The starting design was a 74-residue minibinder of three helices, set against a C39 cysteine peptidase domain-containing protein from Traorella.

Target sequence, possibly one domain of the protein: MNCGIEVLKRLNELIDTDLTKVICRCEKKLGEKGLCMSDLFEELNLVLPCQAVSSLHLIKKTPYIAFIGFDHHGHYVLVEDVQKKVRVYDPAKGFLKMTKFHFYMIWSKKAIVFML

Starting binder sequence: LNFFEYLLNGSKESLERAIEAAEMYPEIKKEDEEEEEDDEDDEDDEEEIEEEAKLVKEMYKIAKKLLKEVEKQQ

Predicted structure:
Amino acid sequence: MNCGIEVLKRLNELIDTDLTKVICRCEKKLGEKGLCMSDLFEELNLVLPCQAVSSLHLIKKTPYIAFIGFDHHGHYVLVEDVQKKVRVYDPAKGFLKMTKFHFYMIWSKKAIVFML
Amino acid sequence: LNFFEYLLNGSKESLERAIEAAEMYPEIKKEDEEEEEDDEDDEDDEEEIEEEAKLVKEMYKIAKKLLKEVEKQQ
């Protein structure tokens, strides 16, 4: 299981743009440590206007791809909704609901956001 | 919510992030107070948020202490 690929599959379910070719191209770019963010961004941006960002503050316009984790052992999740709590699809754990504080603790501040 | 598991199993980066999150907590709470309550919020969510507020100050103290110890070993 690669979390970047699974996040793309979930995103494909949620938006009108067909991401099948993006998924295929990203599968071909998988390295030993998975899918790097620059490759993920570049392939997405070919078909879907997006921006790779570094943000100090929680991004409220959903959905978006966030990189979470510690010590270079991070992975991609899809942030699906932000209300009082943050709703996240984590391919390893499923659908999660966490406090904003919890999200700030685990979020790398890196995301790919969309002009949907 | 197992904030202490993150601190005990974490590295310098995870401790630094916990400290940063704790320092942002007043801003997070201010935003929450300005938002309308969702009719679908359940009682367990509100209880978790209230318990979180009680723990953040203690977590901040612990994270700073642990970060100091990690830096001594480097």
């Amino acid at each position: 299981m690669n979390c970047g690929i699974e996040v793309l599959k979930r995103l494909n379910e949620l938006i009108d743009t067909d991401l099948t070719k993006v998924i295929c191209r990203c599968e071909k770019k998988l390295g030993e440590k998975g899918l790097c963010m620059s490759d993920l961004f570049e392939e997405l941006n070919l078909v879907l206007p997006c921006q790779a960002v570094s943000s100090l503050h929680l991004i409220k316009k959903t959905p978006y791809i966030a990189f979470i984790g510690f010590d270079h052992h991070g992975h991609y999740v899809l942030v699906e909704d932000v209300q009082k709590k943050v709703r996240v699809y984590d391919p390893a754990k499923g659908f999660l609901k966490m406090t904003k504080f919890h999200f700030y603790m685990i979020w790398s501040k890196k995301a790919i956001v969309f002009m949907l | 919510l197992n904030f202490f598991e993150y601190l005990l199993n974490g590295s310098k980066e995870s401790l630094e992030r916990a400290i940063e999150a704790a320092e942002m907590y007043p801003e997070i709470k201010k935003e929450d107070e300005e938002e309308e309550e969702d009719d679908e919020d359940d009682e367990d969510d509100e209880e978790e948020i209230e318990e979180e507020a009680k723990l953040v100050k203690e977590m901040y103290k612990i994270a700073k202490k642990l970060l100091k110890e990690v830096e001594k070993q480097q």

The binder's second helix ran along a hydrophobic patch formed by the target's Phe70, Phe101, Tyr104, Met105 and Ile106, with the first and third helices closing in beside it. Farther along, acidic binder side chains faced the target's Lys60, Lys84, Lys85, Lys97 and Lys100. All structures and outcomes here came from a prediction model rather than experiment, so real binding may differ.

## Candidate 1: E31K + D32G

The E31K + D32G pair underperformed the starting design in silico. Late in the second helix, the binder's Glu31 and Asp32 had formed salt bridges with the target's Lys60 and Lys100, respectively, whereas the new residues only grazed the target. Added positive charge near lysines and a helix-weakening glycine were both plausible costs, but could not be separated.

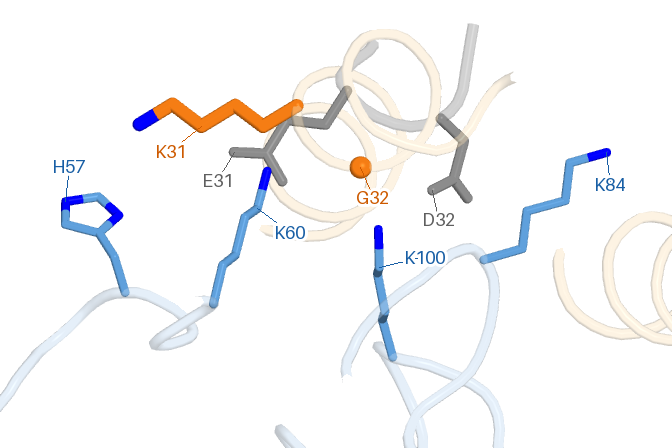
E31K + D32G near the target's His57, Lys60, Lys84 and Lys100, with old side chains gray, new ones orange and target residues blue. Only one of the repeated predictions is pictured each time, with dashes for its possible hydrogen bonds; some don't hold up in repeat predictions, and the text doesn't count them.

## Candidate 2: Y25V

Y25V gave a poorer predicted binder. Valine kept the tyrosine's contact with the target's Phe101, but a small branched side chain probably covered that ring less well. Hydrogen bonds to the target's His102 and Asp71 also disappeared elsewhere.

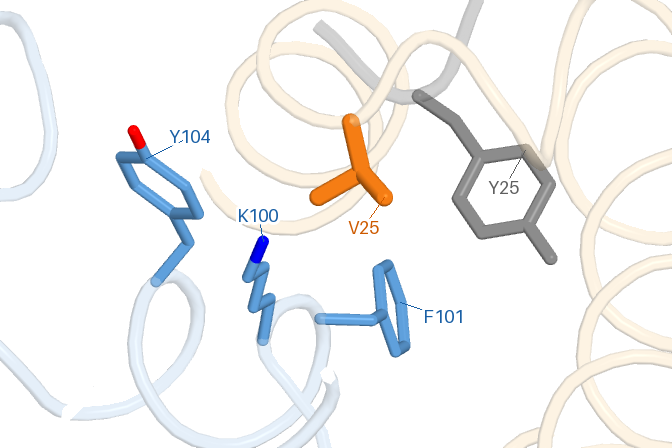
Y25V with the target's Lys100, Phe101 and Tyr104.

## Candidate 3: S14I + R17D

Together, S14I + R17D were expected to reduce affinity sharply. The binder's Ser14 had rested against the target's Phe70, while Arg17 lay across Phe70, Met105, Ile106 and Trp107 and hydrogen-bonded to the backbone of Gly69 and Ile106. The altered binder could not be placed reliably. Crowding by isoleucine or an acid beside hydrophobic residues and backbone carbonyls might have been responsible.

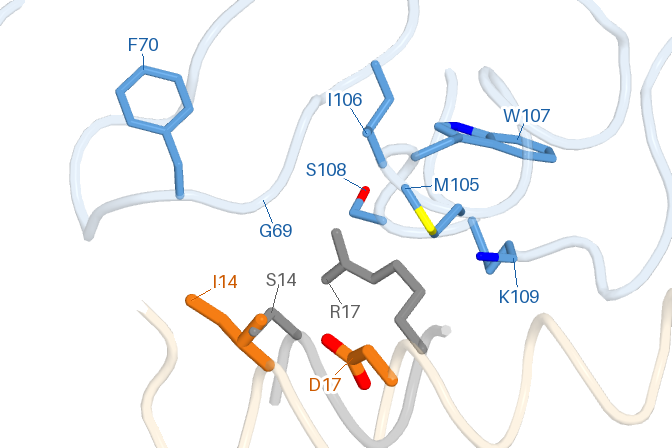
S14I + R17D near the target's Gly69, Phe70, Met105, Ile106 and Trp107.

## Candidate 4: D32N

D32N outperformed the starting design by a wide margin in silico and became the working design. The salt bridge to the target's Lys100 gave way to a hydrogen bond, and Asn32 also touched Lys84. The binder's Glu31 now paired with Lys100 as well as Lys60, Ile28 reached Phe101, and Tyr6 exchanged its hydrogen bond to His102 for one to the Met105 backbone. A neutral amide may have eased repulsion among the binder's crowded acids while keeping hold of the lysine.

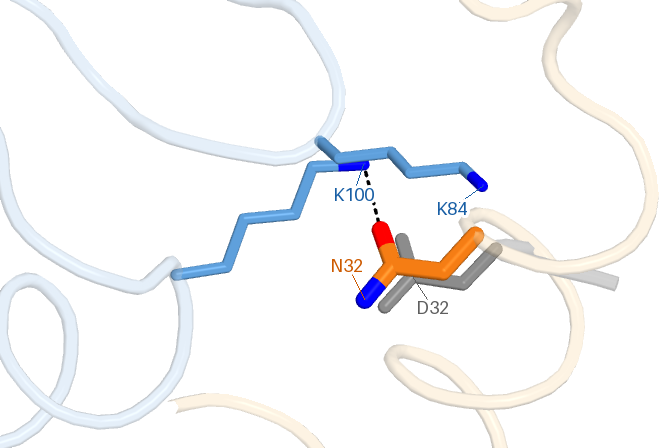
D32N with the target's Lys84 and Lys100.

## Candidate 5: E31R

With E31R, predicted affinity fell far below that of the working design. Arginine leaned against the target's His57 but gave up the salt bridges to Lys60 and Lys100, and the binder's distant Arg17 lost its backbone hydrogen bonds. Taken with the earlier lysine, this suggested that positive charge was unsuited to position 31.

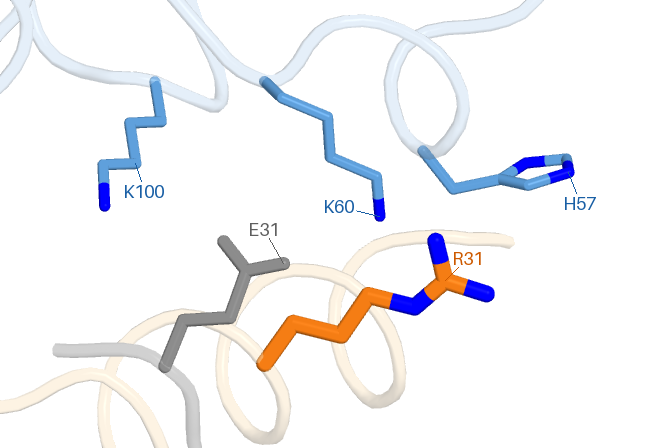
E31R with the target's His57, Lys60 and Lys100.

## Candidate 6: F3Y + L55M

F3Y + L55M left predicted binding essentially unchanged and was not retained. In the first helix, Tyr3 kept the phenylalanine's contact with the target's Phe101 and traded Met105 for His102. Position 55, in the third helix, had no persistent target contact with either side chain. Both replacements were conservative, which probably explained the tolerance.

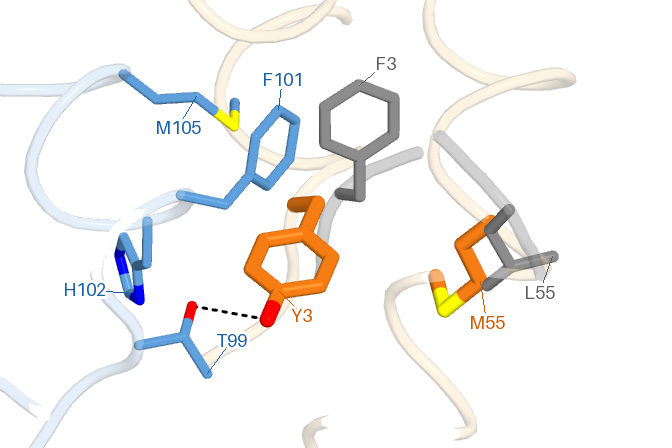
F3Y + L55M with the target's Thr99, Phe101, His102 and Met105.

## Candidate 7: I49E

I49E produced a much poorer predicted binder. The third-helix isoleucine had only brushed the target's Lys84, Lys85 and Thr99, and glutamate gained a salt bridge to Lys84. However, the binder's Glu31 lost its bridge to Lys60, and contacts with Phe70 and Met105 dropped away. Isoleucine may have supported the binder's own packing, or another acid may have overloaded this stretch.

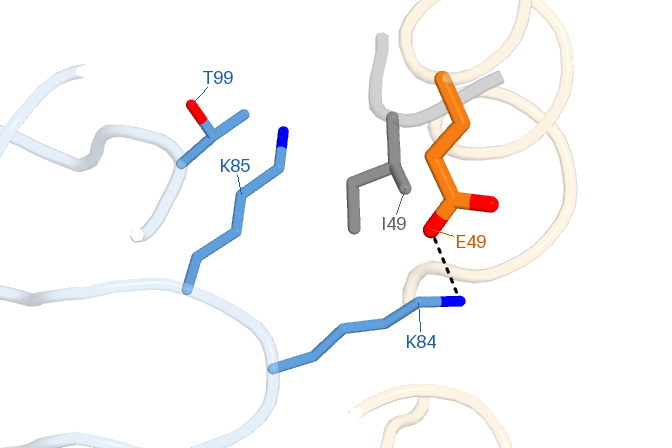
I49E with the target's Lys84, Lys85 and Thr99.

## Candidate 8: E48K

The E48K candidate underperformed in silico. The binder's Glu48 had paired with the target's Lys85 and lain against Thr99, while lysine found no lasting partner. Neighboring Asp45 also lost its packing against Lys85, consistent with the reversed charge pushing this part of the third helix away.

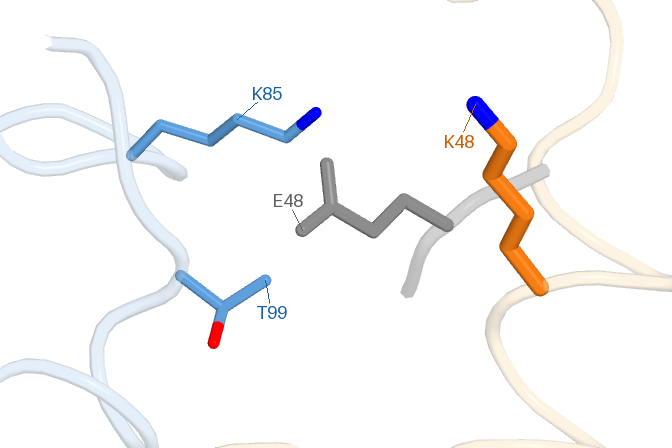
E48K with the target's Lys85 and Thr99.

## Candidate 9: D45V

D45V was expected to reduce affinity. Valine touched the target's Lys84 and Lys85 but could not reproduce the aspartate's salt bridges to Lys85 and Lys97. New hydrogen bonds from the binder's loop to Gln83 and Lys84 apparently did not make up the difference.

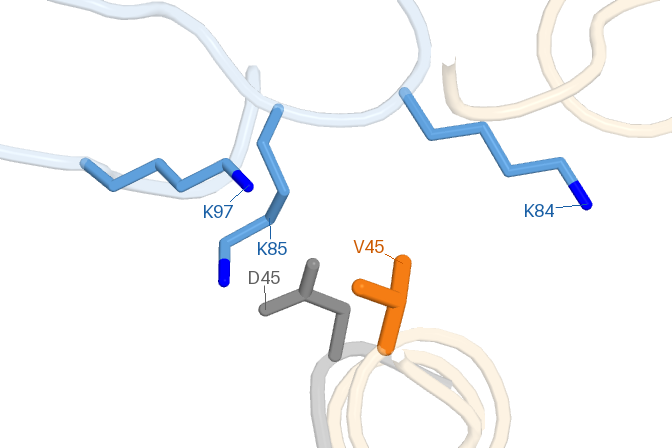
D45V with the target's Lys84, Lys85 and Lys97.

## Candidate 10: D38E + D45E

Lengthening two acids with D38E + D45E yielded a poorer predicted binder. In the loop after the second helix, Glu38 mostly lost the aspartate's contact with the target's Gln83. Glu45 lay against Lys85 and Lys97 but formed a salt bridge only with Lys97. As with valine, the missing Lys85 bridge was a plausible cause, although D38E may have contributed.

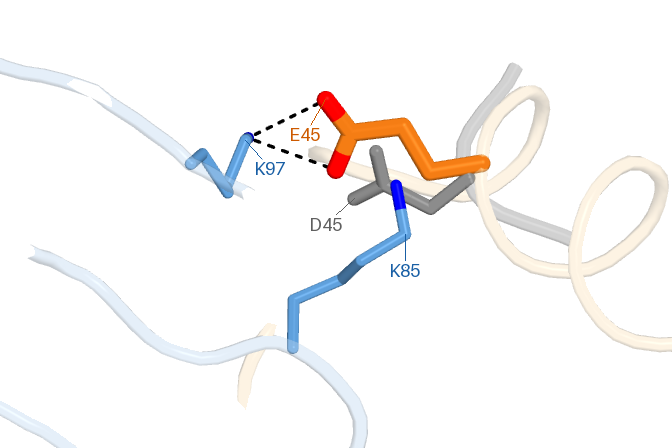
D45E with the target's Lys85 and Lys97.

## Candidate 11: E27L

E27L underperformed badly in silico. The binder's Glu27, in the second helix, had hydrogen-bonded to the target's His57, whereas leucine made no consistent target contact. The binder's Tyr6 also lost its bond to the Met105 backbone. A hydrophobic side chain may have been a liability here, though the contacts hardly explained so large a drop.

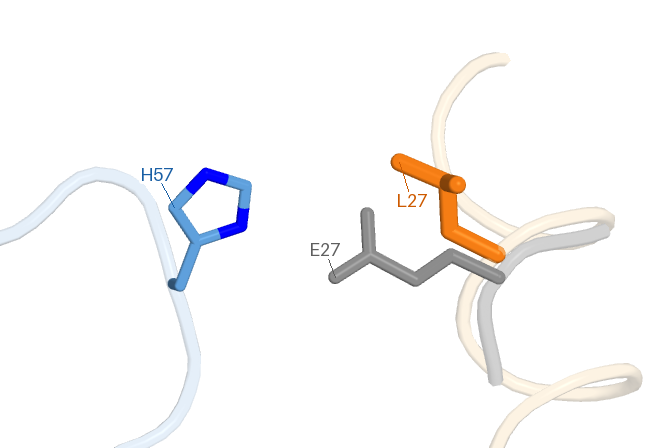
E27L with the target's His57.

## Candidate 12: E27H

E27H performed about as well as the working design in silico and was not adopted. Histidine also gave up the hydrogen bond, only skimming the target's His57 and Tyr104. That bond therefore seemed dispensable, and the contrast with leucine pointed instead to a preference for polarity.

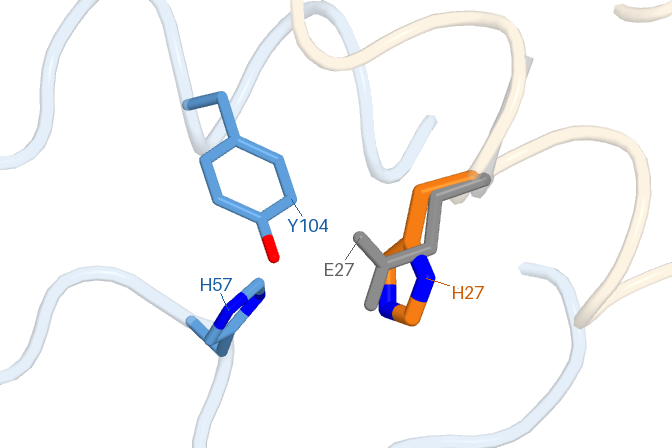
E27H with the target's His57 and Tyr104.

## Candidate 13: A21E

A large loss of affinity was predicted for A21E. Midway along the second helix, alanine had nestled among the target's Phe101, Tyr104 and Met105. Glutamate abandoned those contacts for a salt bridge to Lys109, and the binder's Glu13 and Ser14 came off Phe70. The snug hydrophobic site probably could not accommodate a longer, charged side chain.

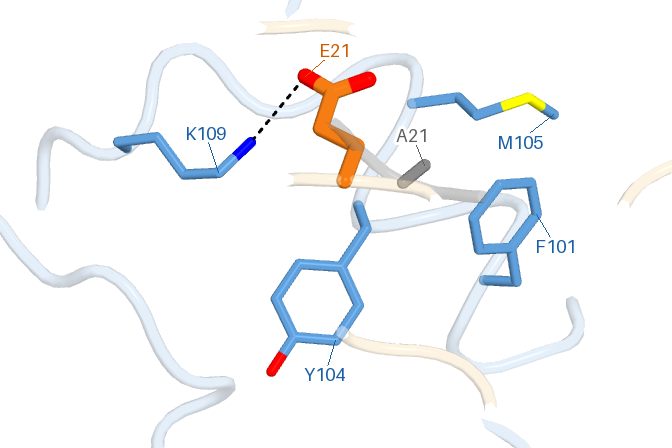
A21E with the target's Phe101, Tyr104, Met105 and Lys109.

## Candidate 14: E35F

E35F made no appreciable difference to predicted affinity, and the working design stood. This loop glutamate had formed salt bridges with the target's Lys60 and Lys100 and a hydrogen bond to the Lys84 backbone. Phenylalanine instead lay against Gln83 and Lys84. The charge may have been redundant because the binder's Glu31 already engaged Lys60 and Lys100.

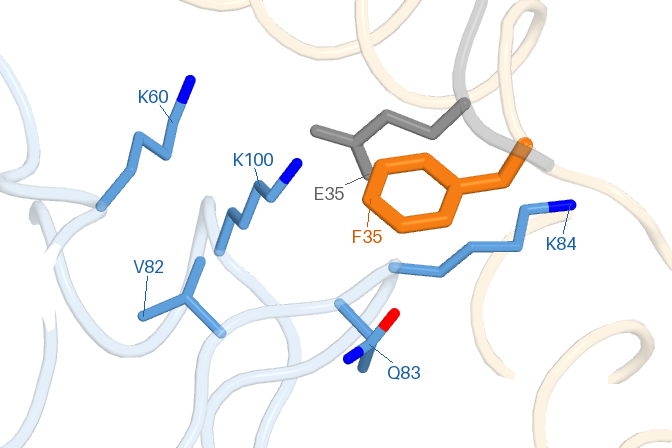
E35F with the target's Lys60, Gln83, Lys84 and Lys100.

## Candidate 15: E35A + E46K

The combination E35A + E46K was neither a better nor a poorer predicted binder and was set aside. Ala35 kept only a contact with the target's Lys84, while Lys46, in the third helix, lost the glutamate's salt bridge to that lysine and found no substitute. Neither acid appeared essential, perhaps because exposed ion pairs gain little over solvation by water.

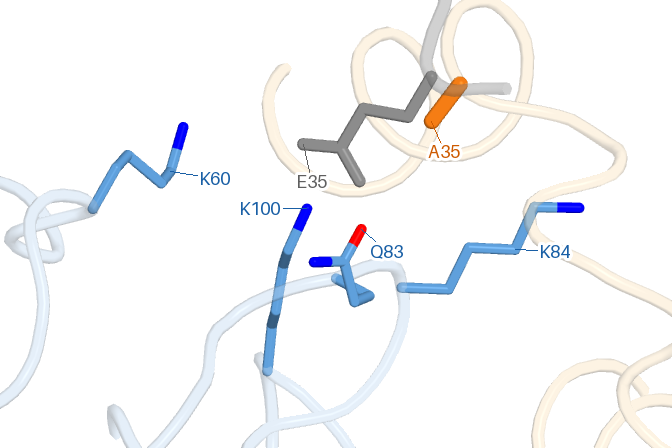
E35A with the target's Lys60, Gln83, Lys84 and Lys100.

## Candidate 16: R17N + E35I

R17N + E35I was expected to enhance affinity, and both replacements joined D32N in the working design. Asn17 kept the contact with the target's Phe70 but gave up arginine's broader packing and its bonds to Gly69 and Ile106. It hydrogen-bonded instead to Lys109 and the backbone of Tyr104 and Met105, and the binder's Ala18 settled against Met105. Ile35 traded glutamate's polar bonds for contact with Gln83 and Lys84, much as phenylalanine had. That resemblance hinted at a gain from the compact amide at 17, but neither replacement was tested alone.

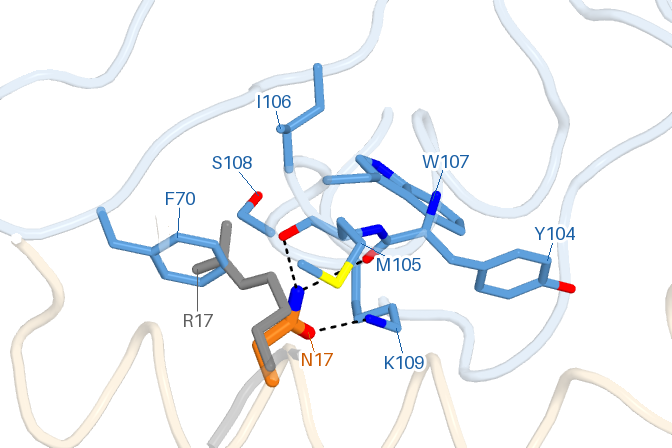
R17N with the target's Phe70, Tyr104, Met105, Ile106 and Lys109.

## Candidate 17: D45N + E52K

D45N + E52K made the design a far poorer predicted binder. The binder's Asp45 had bridged the target's Lys85 and Lys97, while Glu52 had hydrogen-bonded to Thr99 and rested against Thr99 and Phe101. No dependable bound arrangement emerged for the candidate. Removing two acids and adding a lysine opposite a basic surface probably undermined the third helix's hold, though each replacement's share was unknown.

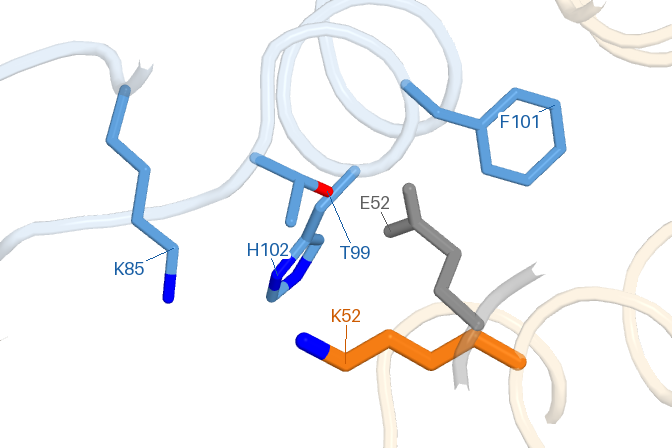
E52K with the target's Lys85, Thr99, Phe101 and His102.

## Candidate 18: A18I

In silico, A18I underperformed the working design. Isoleucine touched the target's Met105 as alanine had, but the binder's Tyr6 switched its hydrogen bond from the Met105 backbone to His102, and Ile28 lost Phe101. The extra bulk may have nudged the second helix out of its close fit.

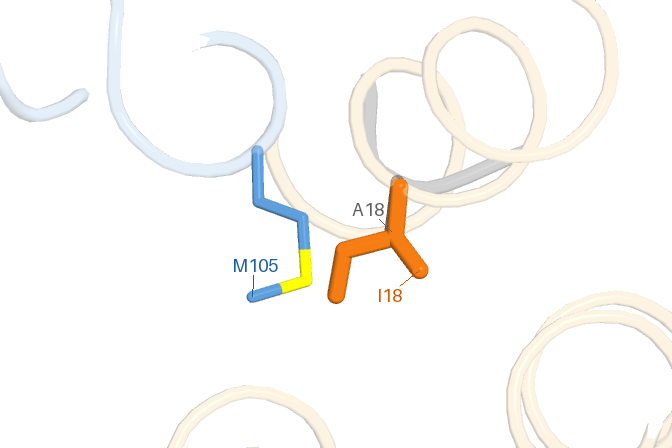
A18I with the target's Met105.

## The final design and the target's preferences

The best design was candidate 16, carrying R17N + D32N + E35I. It was a far better predicted binder than the start, with a confidently modelled interface.

Final binder sequence: LNFFEYLLNGSKESLENAIEAAEMYPEIKKENEEIEEDDEDDEDDEEEIEEEAKLVKEMYKIAKKLLKEVEKQQ

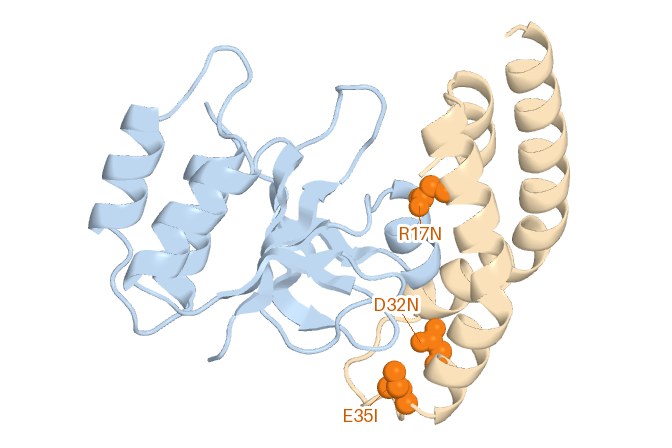
The final complex, with the target pale blue, the binder pale orange and side chains that differ from the start as orange spheres.

The predictions favored close hydrophobic coverage of the target's Phe101, Tyr104 and Met105. On the binder, this meant alanine at 18 and 21 and aromatic residues at 3 and 25, supported by the unvaried Tyr6, Met24, Ile28, Val56 and Met59. Beside the target's Phe70, the favored design kept Ser14 and had a neutral amide at 17 bonding to the target backbone.

Opposite the target's lysines, the placement of charge seemed to matter more than its amount. The predictions favored binder Glu31 facing Lys60 and Lys100, with neutral Asn32 alongside, and Asp45 and Glu48 facing Lys85. Glu52 against Thr99 also looked worth keeping, though it was never changed alone. Position 27 appeared to need a polar residue, while 35 tolerated nonpolar side chains and 46 accepted a charge reversal when paired with E35A.

The changes to avoid were positive charge at 31 or 48, more bulk at 18, valine at 25 or 45, leucine at 27, and glutamate at 21 or 49, where a new salt bridge came with a large predicted loss of affinity.